# Nanobody recognition of a DUF3253 domain-containing protein

An aspartate in a short loop between two helices marks the site studied here, on a DUF3253 domain-containing protein from Alphaproteobacteria. All structures and binding outcomes below came from computation, and none was measured.

Target sequence: MSKASYVKRVVMTHDTEETEEPVIDPIAQSILDTLADGSALTVEQMAKVIGEQRKKPKDGPQLWRKYMQAVKQQAMHLGKTGKIEIVHKGVVVDPDNFKGRVHLHLKK

Starting nanobody: QVQLQESGGGLVQAGGSLRLSCAASEHTDVILIMGWFRQAPGKEREFVAAISAYSDRTYYADSVKGRFTISRDNAKRTQYLQMSSLKPEDTAVYYCAAAVTKRGVDSAEVYSYWGQGTQVTVSS

Predicted complex (target, then binder):
């Protein structure tokens, strides 16, 4: 039922031995990077930003729709793990059960 | 696609003030950073100021801090650069720009969308 917030992979670095390290999901990282300056965005705004960052020449103006479910899932995970808050009309809401237009912002 | 249009440039005497505007077309939701660059004849385009589209965070080049103020009106899809205490060395073509990433806001290479430019000339 719940989906992992990150993709497991082997990380190879210049000064690091071969190990299996959990890596944060690329969409989750994009959400965190976007919110880092104190920004607050809705799920739809976030999907549009992420879509534009990943857009290829053949992608149409509706590319952001492909990212909506992934952004929502990663926002729920980030909310549950205390990385962000999901806010509706100024009130932090349950990350597992939110409706309507919510904003995402970093938890201090 | 995002299209940007500057206005408000012109000739002003040293010590004077000028307000530049940058209007965006539709589809501005993809923009994270809105900024201004300028280019004087024979010089490279340089960063002036930037503002986050979704927060109150602003950025200024050292050469304009305390004299220029960037702001935005999201309902009008417009950003503004209020320039005060203008000097002859502020003479340049001013370009409105927009970025879909926040890394390197002072680097022109990061900005995906550009206006046509508006001339600001400061006489002594």

Residues are numbered sequentially along each chain, not by an antibody scheme. The aspartate, D37, began a target loop running to L41, flanked by helices carrying D33 and T34 on one side and Q45, K48, V49, E52 and Q53 on the other. The nanobody's CDR2 faced the loop, while CDR1 and CDR3 reached the helices. Each mutant was built on and compared with the current lead, the best design up to that point, initially the starting nanobody.

## 1. Positions 32 and 55

The mutant combining L32->R in CDR1 with S55->G in CDR2 scored far below the current lead, and no reliable complex was predicted. L32 had rested against target T34 and V49, a largely nonpolar patch that probably suited arginine poorly. Glycine also removed the serine that had lain along the target loop.

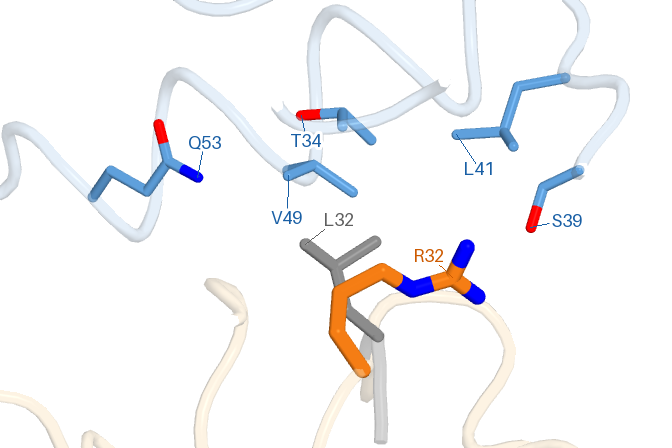
L32->R near target T34 and V49, with the old side chain gray, the new one orange and target residues blue. Throughout, dashed lines are the polar contacts of just the one model drawn; the text follows the consensus of the predictions, so the two can differ.

## 2. Positions 28 and 54

With T28->I in CDR1 and Y54->R in CDR2, the design scored below the current lead. Neither residue at 28 held a steady contact. Like tyrosine, R54 lay against target S39, L41 and Q45, but it exchanged a backbone hydrogen bond with A40 for a bond to Q45. Binder S55 also stopped packing against target S39.

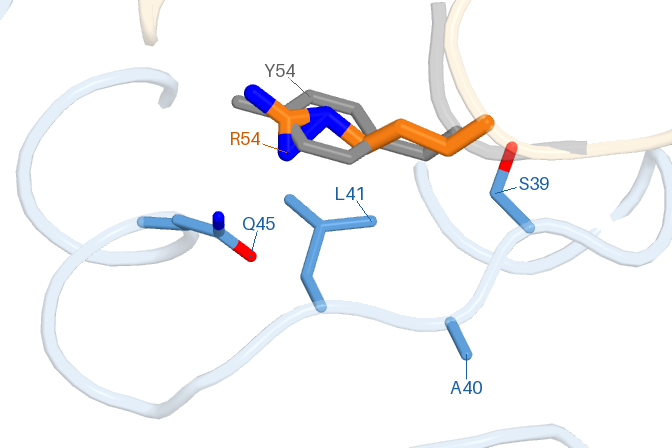
Y54->R beside target S39, A40, L41 and Q45.

## 3. Positions 52 and 54

S52->Y and Y54->K, both in CDR2, scored far below the current lead and left the binding mode uncertain. Binder S52 had hydrogen-bonded to target D37 and S39. Tyrosine may have been too bulky there, while lysine lacked the flat ring that had covered target L41.

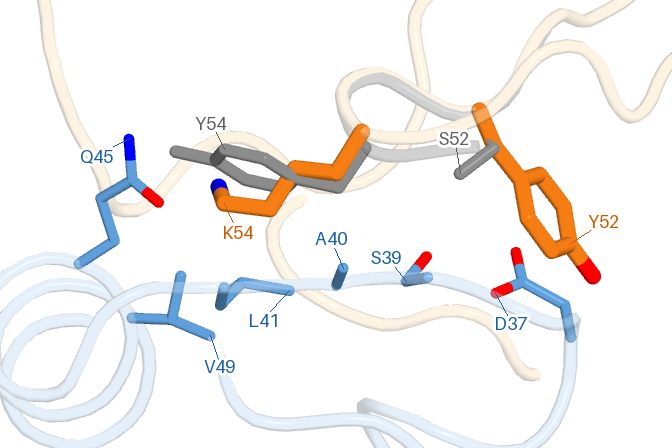
S52->Y and Y54->K overlaid on the earlier pose, near target D37, S39 and L41.

## 4. Positions 32 and 54

Pairing L32->G with Y54->D gave a mutant that scored far below the current lead, with no dependable placement. Both changes stripped away nonpolar surface, plausibly uncovering target V49 and L41.

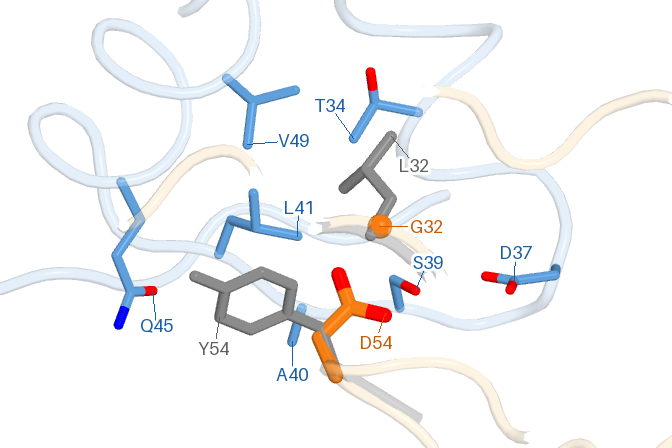
L32->G and Y54->D overlaid on the earlier pose, near target T34, L41 and V49.

## 5. Positions 54 and 102

Y54->Q, together with K102->H in CDR3, scored far below the current lead. Q54 kept target S39 and L41 but lost Q45 and the A40 backbone bond. H102 gave up lysine's salt bridge to target D37 and hydrogen bond to S39, while adding a bond to the D33 backbone. A new salt bridge from binder R103 to target D33 evidently did not compensate.

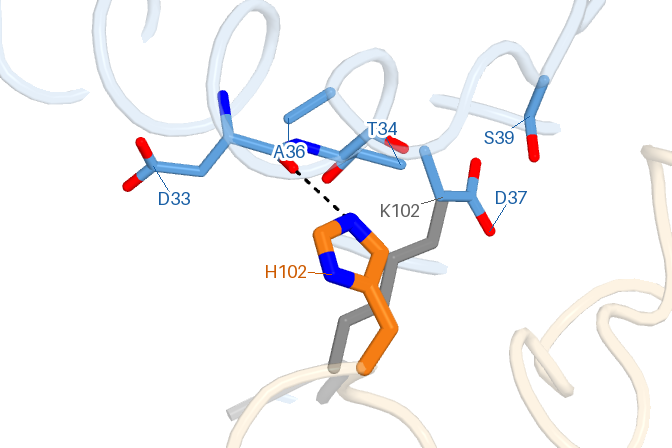
K102->H beside target D33, T34, D37 and S39.

## 6. Positions 55 and 113

The mutant carrying S55->Y and, in CDR3, Y113->R scored far below the current lead and could not be placed reliably. S55 had sat against target G38 and S39 and bonded to the D37 backbone, perhaps leaving no room for a ring. Y113, which had hydrogen-bonded to target E52, was lost simultaneously.

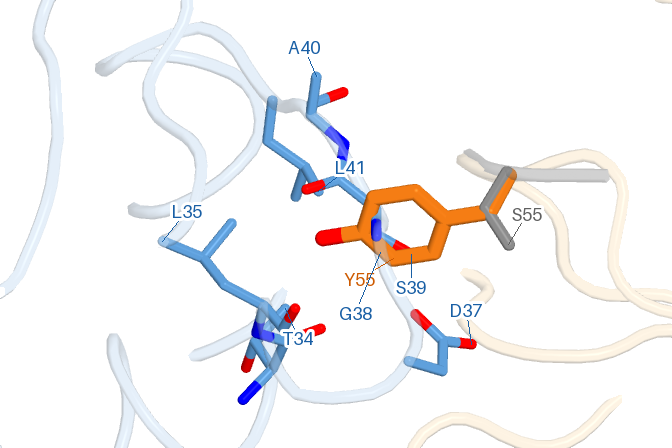
S55->Y overlaid on the earlier pose, near target D37, G38 and S39.

## 7. Positions 29 and 52

D29->S in CDR1 and S52->G produced a design that scored below the current lead. Gone were the salt bridge from D29 to target K48 and the hydrogen bonds from S52 to the target loop. Binder S55 and V100 also lost hydrogen bonds, suggesting a wider loosening.

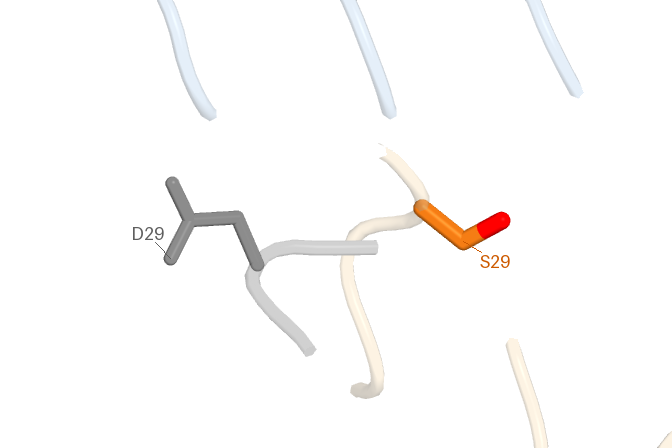
D29->S with the old binder overlaid on the new pose and no target residue close enough to draw.

## 8. Positions 32 and 54

When L32->H accompanied Y54->E, the mutant scored far below the current lead. No convincing complex emerged, possibly because polar groups now faced the hydrophobic target residues V49 and L41.

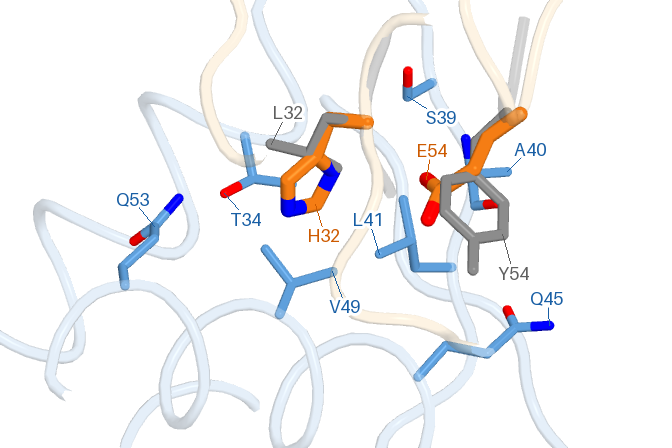
L32->H and Y54->E overlaid on the earlier pose, near target L41, Q45 and V49.

## 9. Positions 54 and 59

The CDR2 changes Y54->I and Y59->K scored far below the current lead, without a trustworthy pose. Y59 had only grazed target D37, so suspicion fell mainly on position 54, where branched isoleucine could not reproduce a ring's shape.

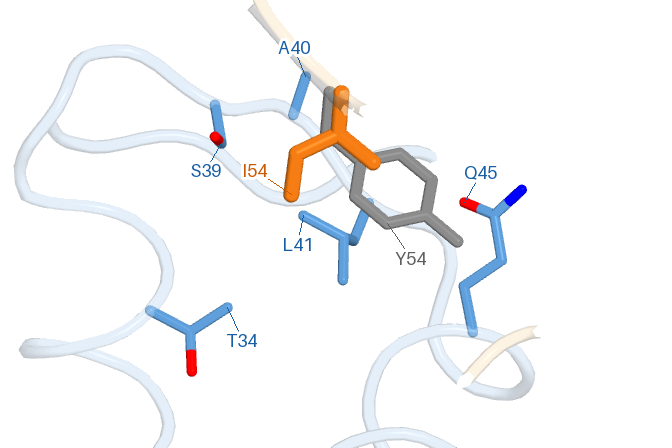
Y54->I overlaid on the earlier pose, near target S39, L41 and Q45.

## 10. Positions 54 and 57

Y54->L with R57->N in CDR2 scored far below the current lead, and its placement was unresolved. R57 had made only glancing contact with target D37. Hydrophobicity alone therefore seemed insufficient at 54, although removing a positive charge near D37 may have contributed.

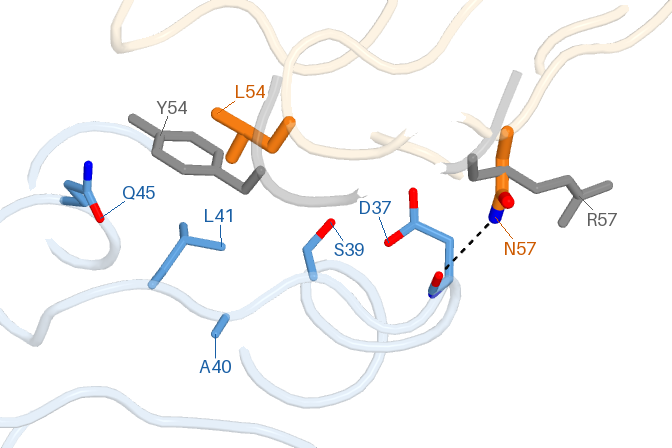
Y54->L and R57->N near target D37, S39, L41 and Q45.

## 11. Positions 30 and 54

Combining V30->Y in CDR1 with Y54->I, the next mutant scored far below the current lead and had no reliable pose. V30 had fitted against target K48 and E52, where tyrosine might have crowded the helix. However, I54 was common to this mutant and mutant 9, and could explain both.

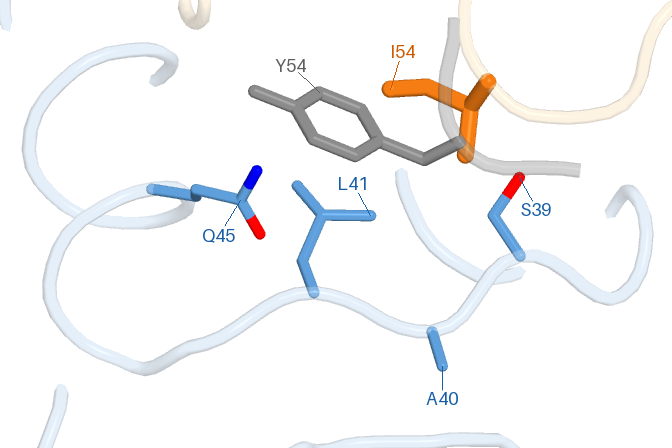
Y54->I beside target S39, A40, L41 and Q45.

## 12. Positions 57 and 110

R57->K, with V110->E in CDR3, scored above the current lead and replaced it. Lysine kept the positive charge and settled against target D37, which arginine had only brushed. Position 110 had no steady contact before or after, so contacts could not explain any contribution from it.

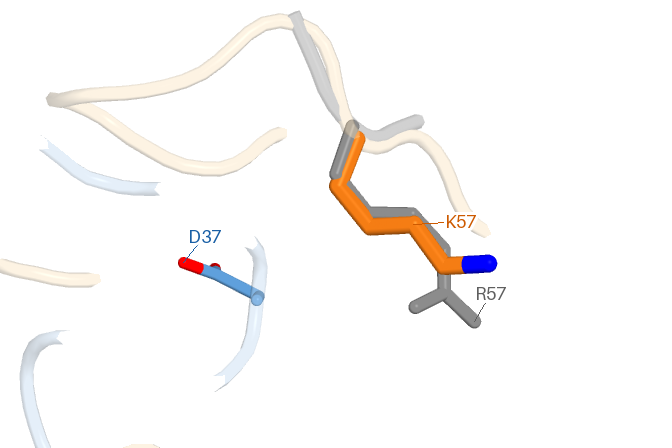
R57->K beside target D37.

## 13. Positions 29 and 100

The mutant with D29->E and, in CDR3, V100->N scored below the current lead. E29 lost the salt bridge to target K48. V100 had packed against target E52 and Q53 and bonded to Q53 through its backbone, whereas the more polar asparagine only skimmed that helix. Binder Y113 also lost its bond to target E52.

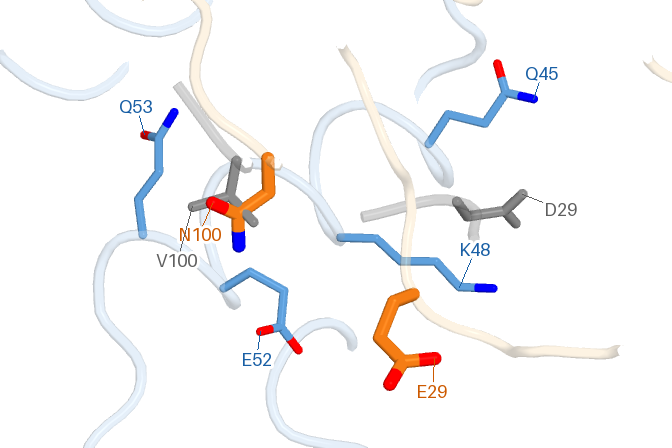
D29->E and V100->N near target K48, E52 and Q53.

## 14. Positions 54 and 113

Y54->A and Y113->K scored far below the current lead, yielding no credible complex. Alanine could cover little of target S39, L41 and Q45. Lysine might in principle have paired with target E52, but it did not rescue the design.

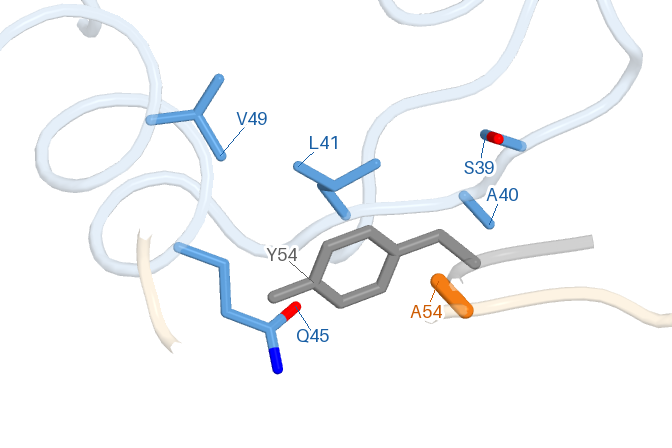
Y54->A overlaid on the earlier pose, near target S39, L41 and Q45.

## 15. Positions 30 and 101

With V30->A and the CDR3 change T101->A, the mutant scored above the current lead and succeeded it. A30 kept contact with target E52 but left K48, while position 101 still only grazed Q53. Binder D29 gained contact with target Q45, so smaller side chains may have let the loops settle closer.

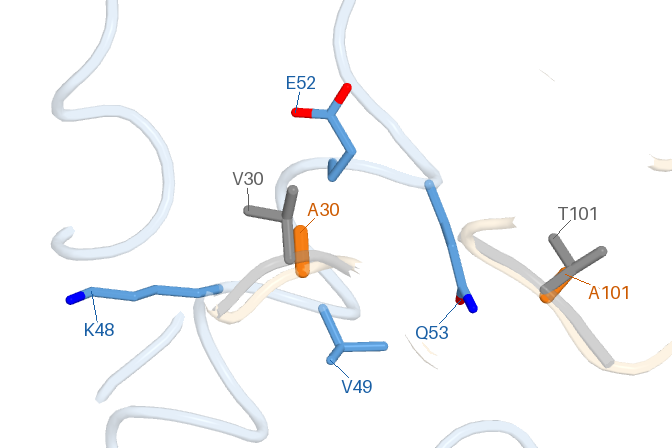
V30->A and T101->A near target K48, E52 and Q53.

## 16. Positions 57 and 102

The reversion K57->R, made with K102->N, scored above the current lead, and both changes were kept. R57 again only brushed target D37. N102 gave up the D37 salt bridge and the S39 bond, but hydrogen-bonded to the target backbone at D33 as well as T34. H102 had made those backbone bonds too, so the loss of Y54 may have accounted for mutant 5.

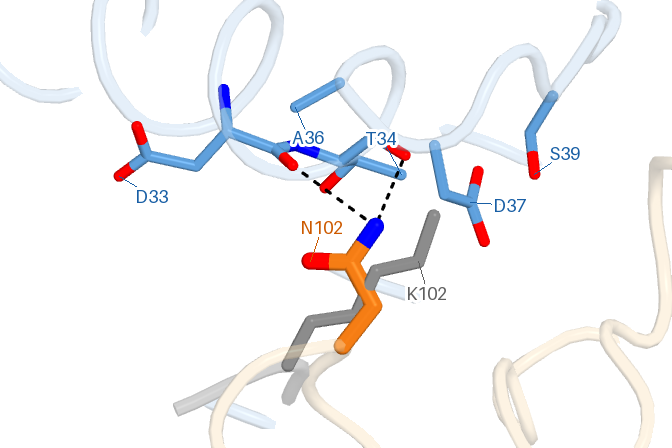
K102->N beside target D33, T34, D37 and S39.

## 17. Positions 30 and 59

A30->T plus Y59->D scored below the current lead. Threonine restored contact with target K48, and binder N102 gained contact with target D37, yet neither sufficed. Added bulk at 30, or a negative charge at 59 near the acidic D37, may have been responsible.

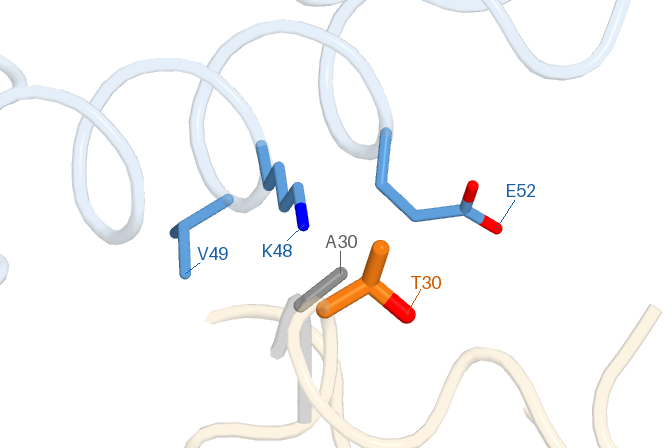
A30->T beside target K48, V49 and E52.

## 18. Positions 29 and 54

D29->E and Y54->H gave a mutant that scored below the current lead. E29 retained the salt bridge to target K48 and, like D29, lay near the similarly charged E44. Histidine preserved the contacts with target S39, L41 and the A40 backbone, but its smaller ring missed Q45, a plausible cause of the decline.

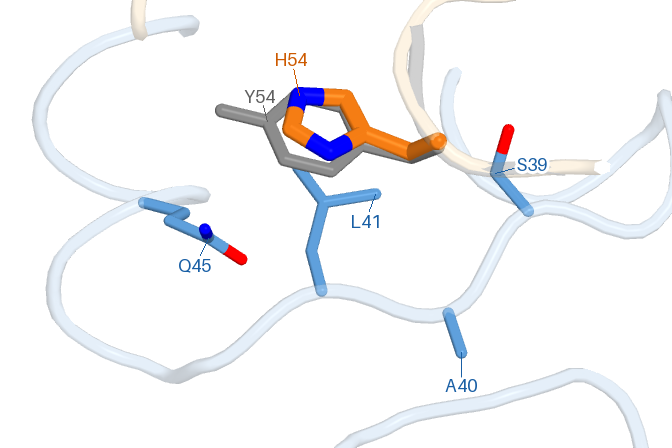
Y54->H beside target S39, A40, L41 and Q45.

## The final design and the target's preferences

Mutant 16 was the best design overall. It carried V30->A, T101->A, K102->N and V110->E, and scored far above the starting nanobody, with a confidently predicted interface.

Final sequence: QVQLQESGGGLVQAGGSLRLSCAASEHTDAILIMGWFRQAPGKEREFVAAISAYSDRTYYADSVKGRFTISRDNAKRTQYLQMSSLKPEDTAVYYCAAAVANRGVDSAEEYSYWGQGTQVTVSS

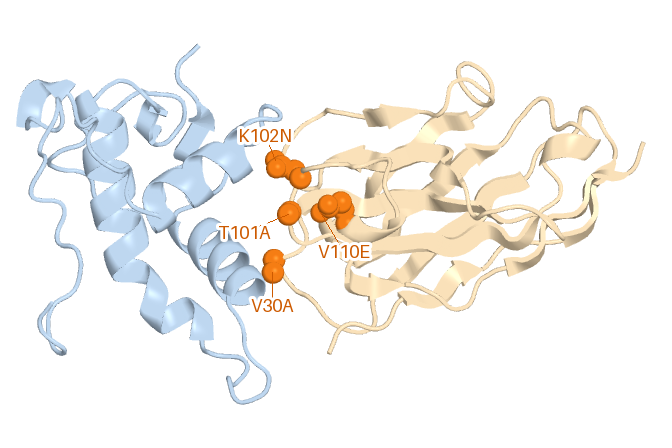
The final complex, with the target pale blue, the binder pale orange and side chains differing from the start as orange spheres.

Because changes came in pairs, individual preferences remained inferences. The predictions most consistently favored tyrosine at binder position 54, covering target S39, L41 and Q45 and bonding through its backbone to A40. Every mutant that replaced it scored lower. They also favored small serines at 52 and 55 against the target loop, and leucine at 32 over target T34 and V49.

Along the target helices, the predictions favored binder D29 paired with target K48, binder A30, V100 and Y113 around target E52, and a neutral N102 bonding to the target backbone at D33 and T34. A salt bridge to target D37 appeared dispensable. The changes to avoid were bulk at binder positions 30, 52 and 55, polar residues at 32 and 100, and loss of the tyrosine at 54.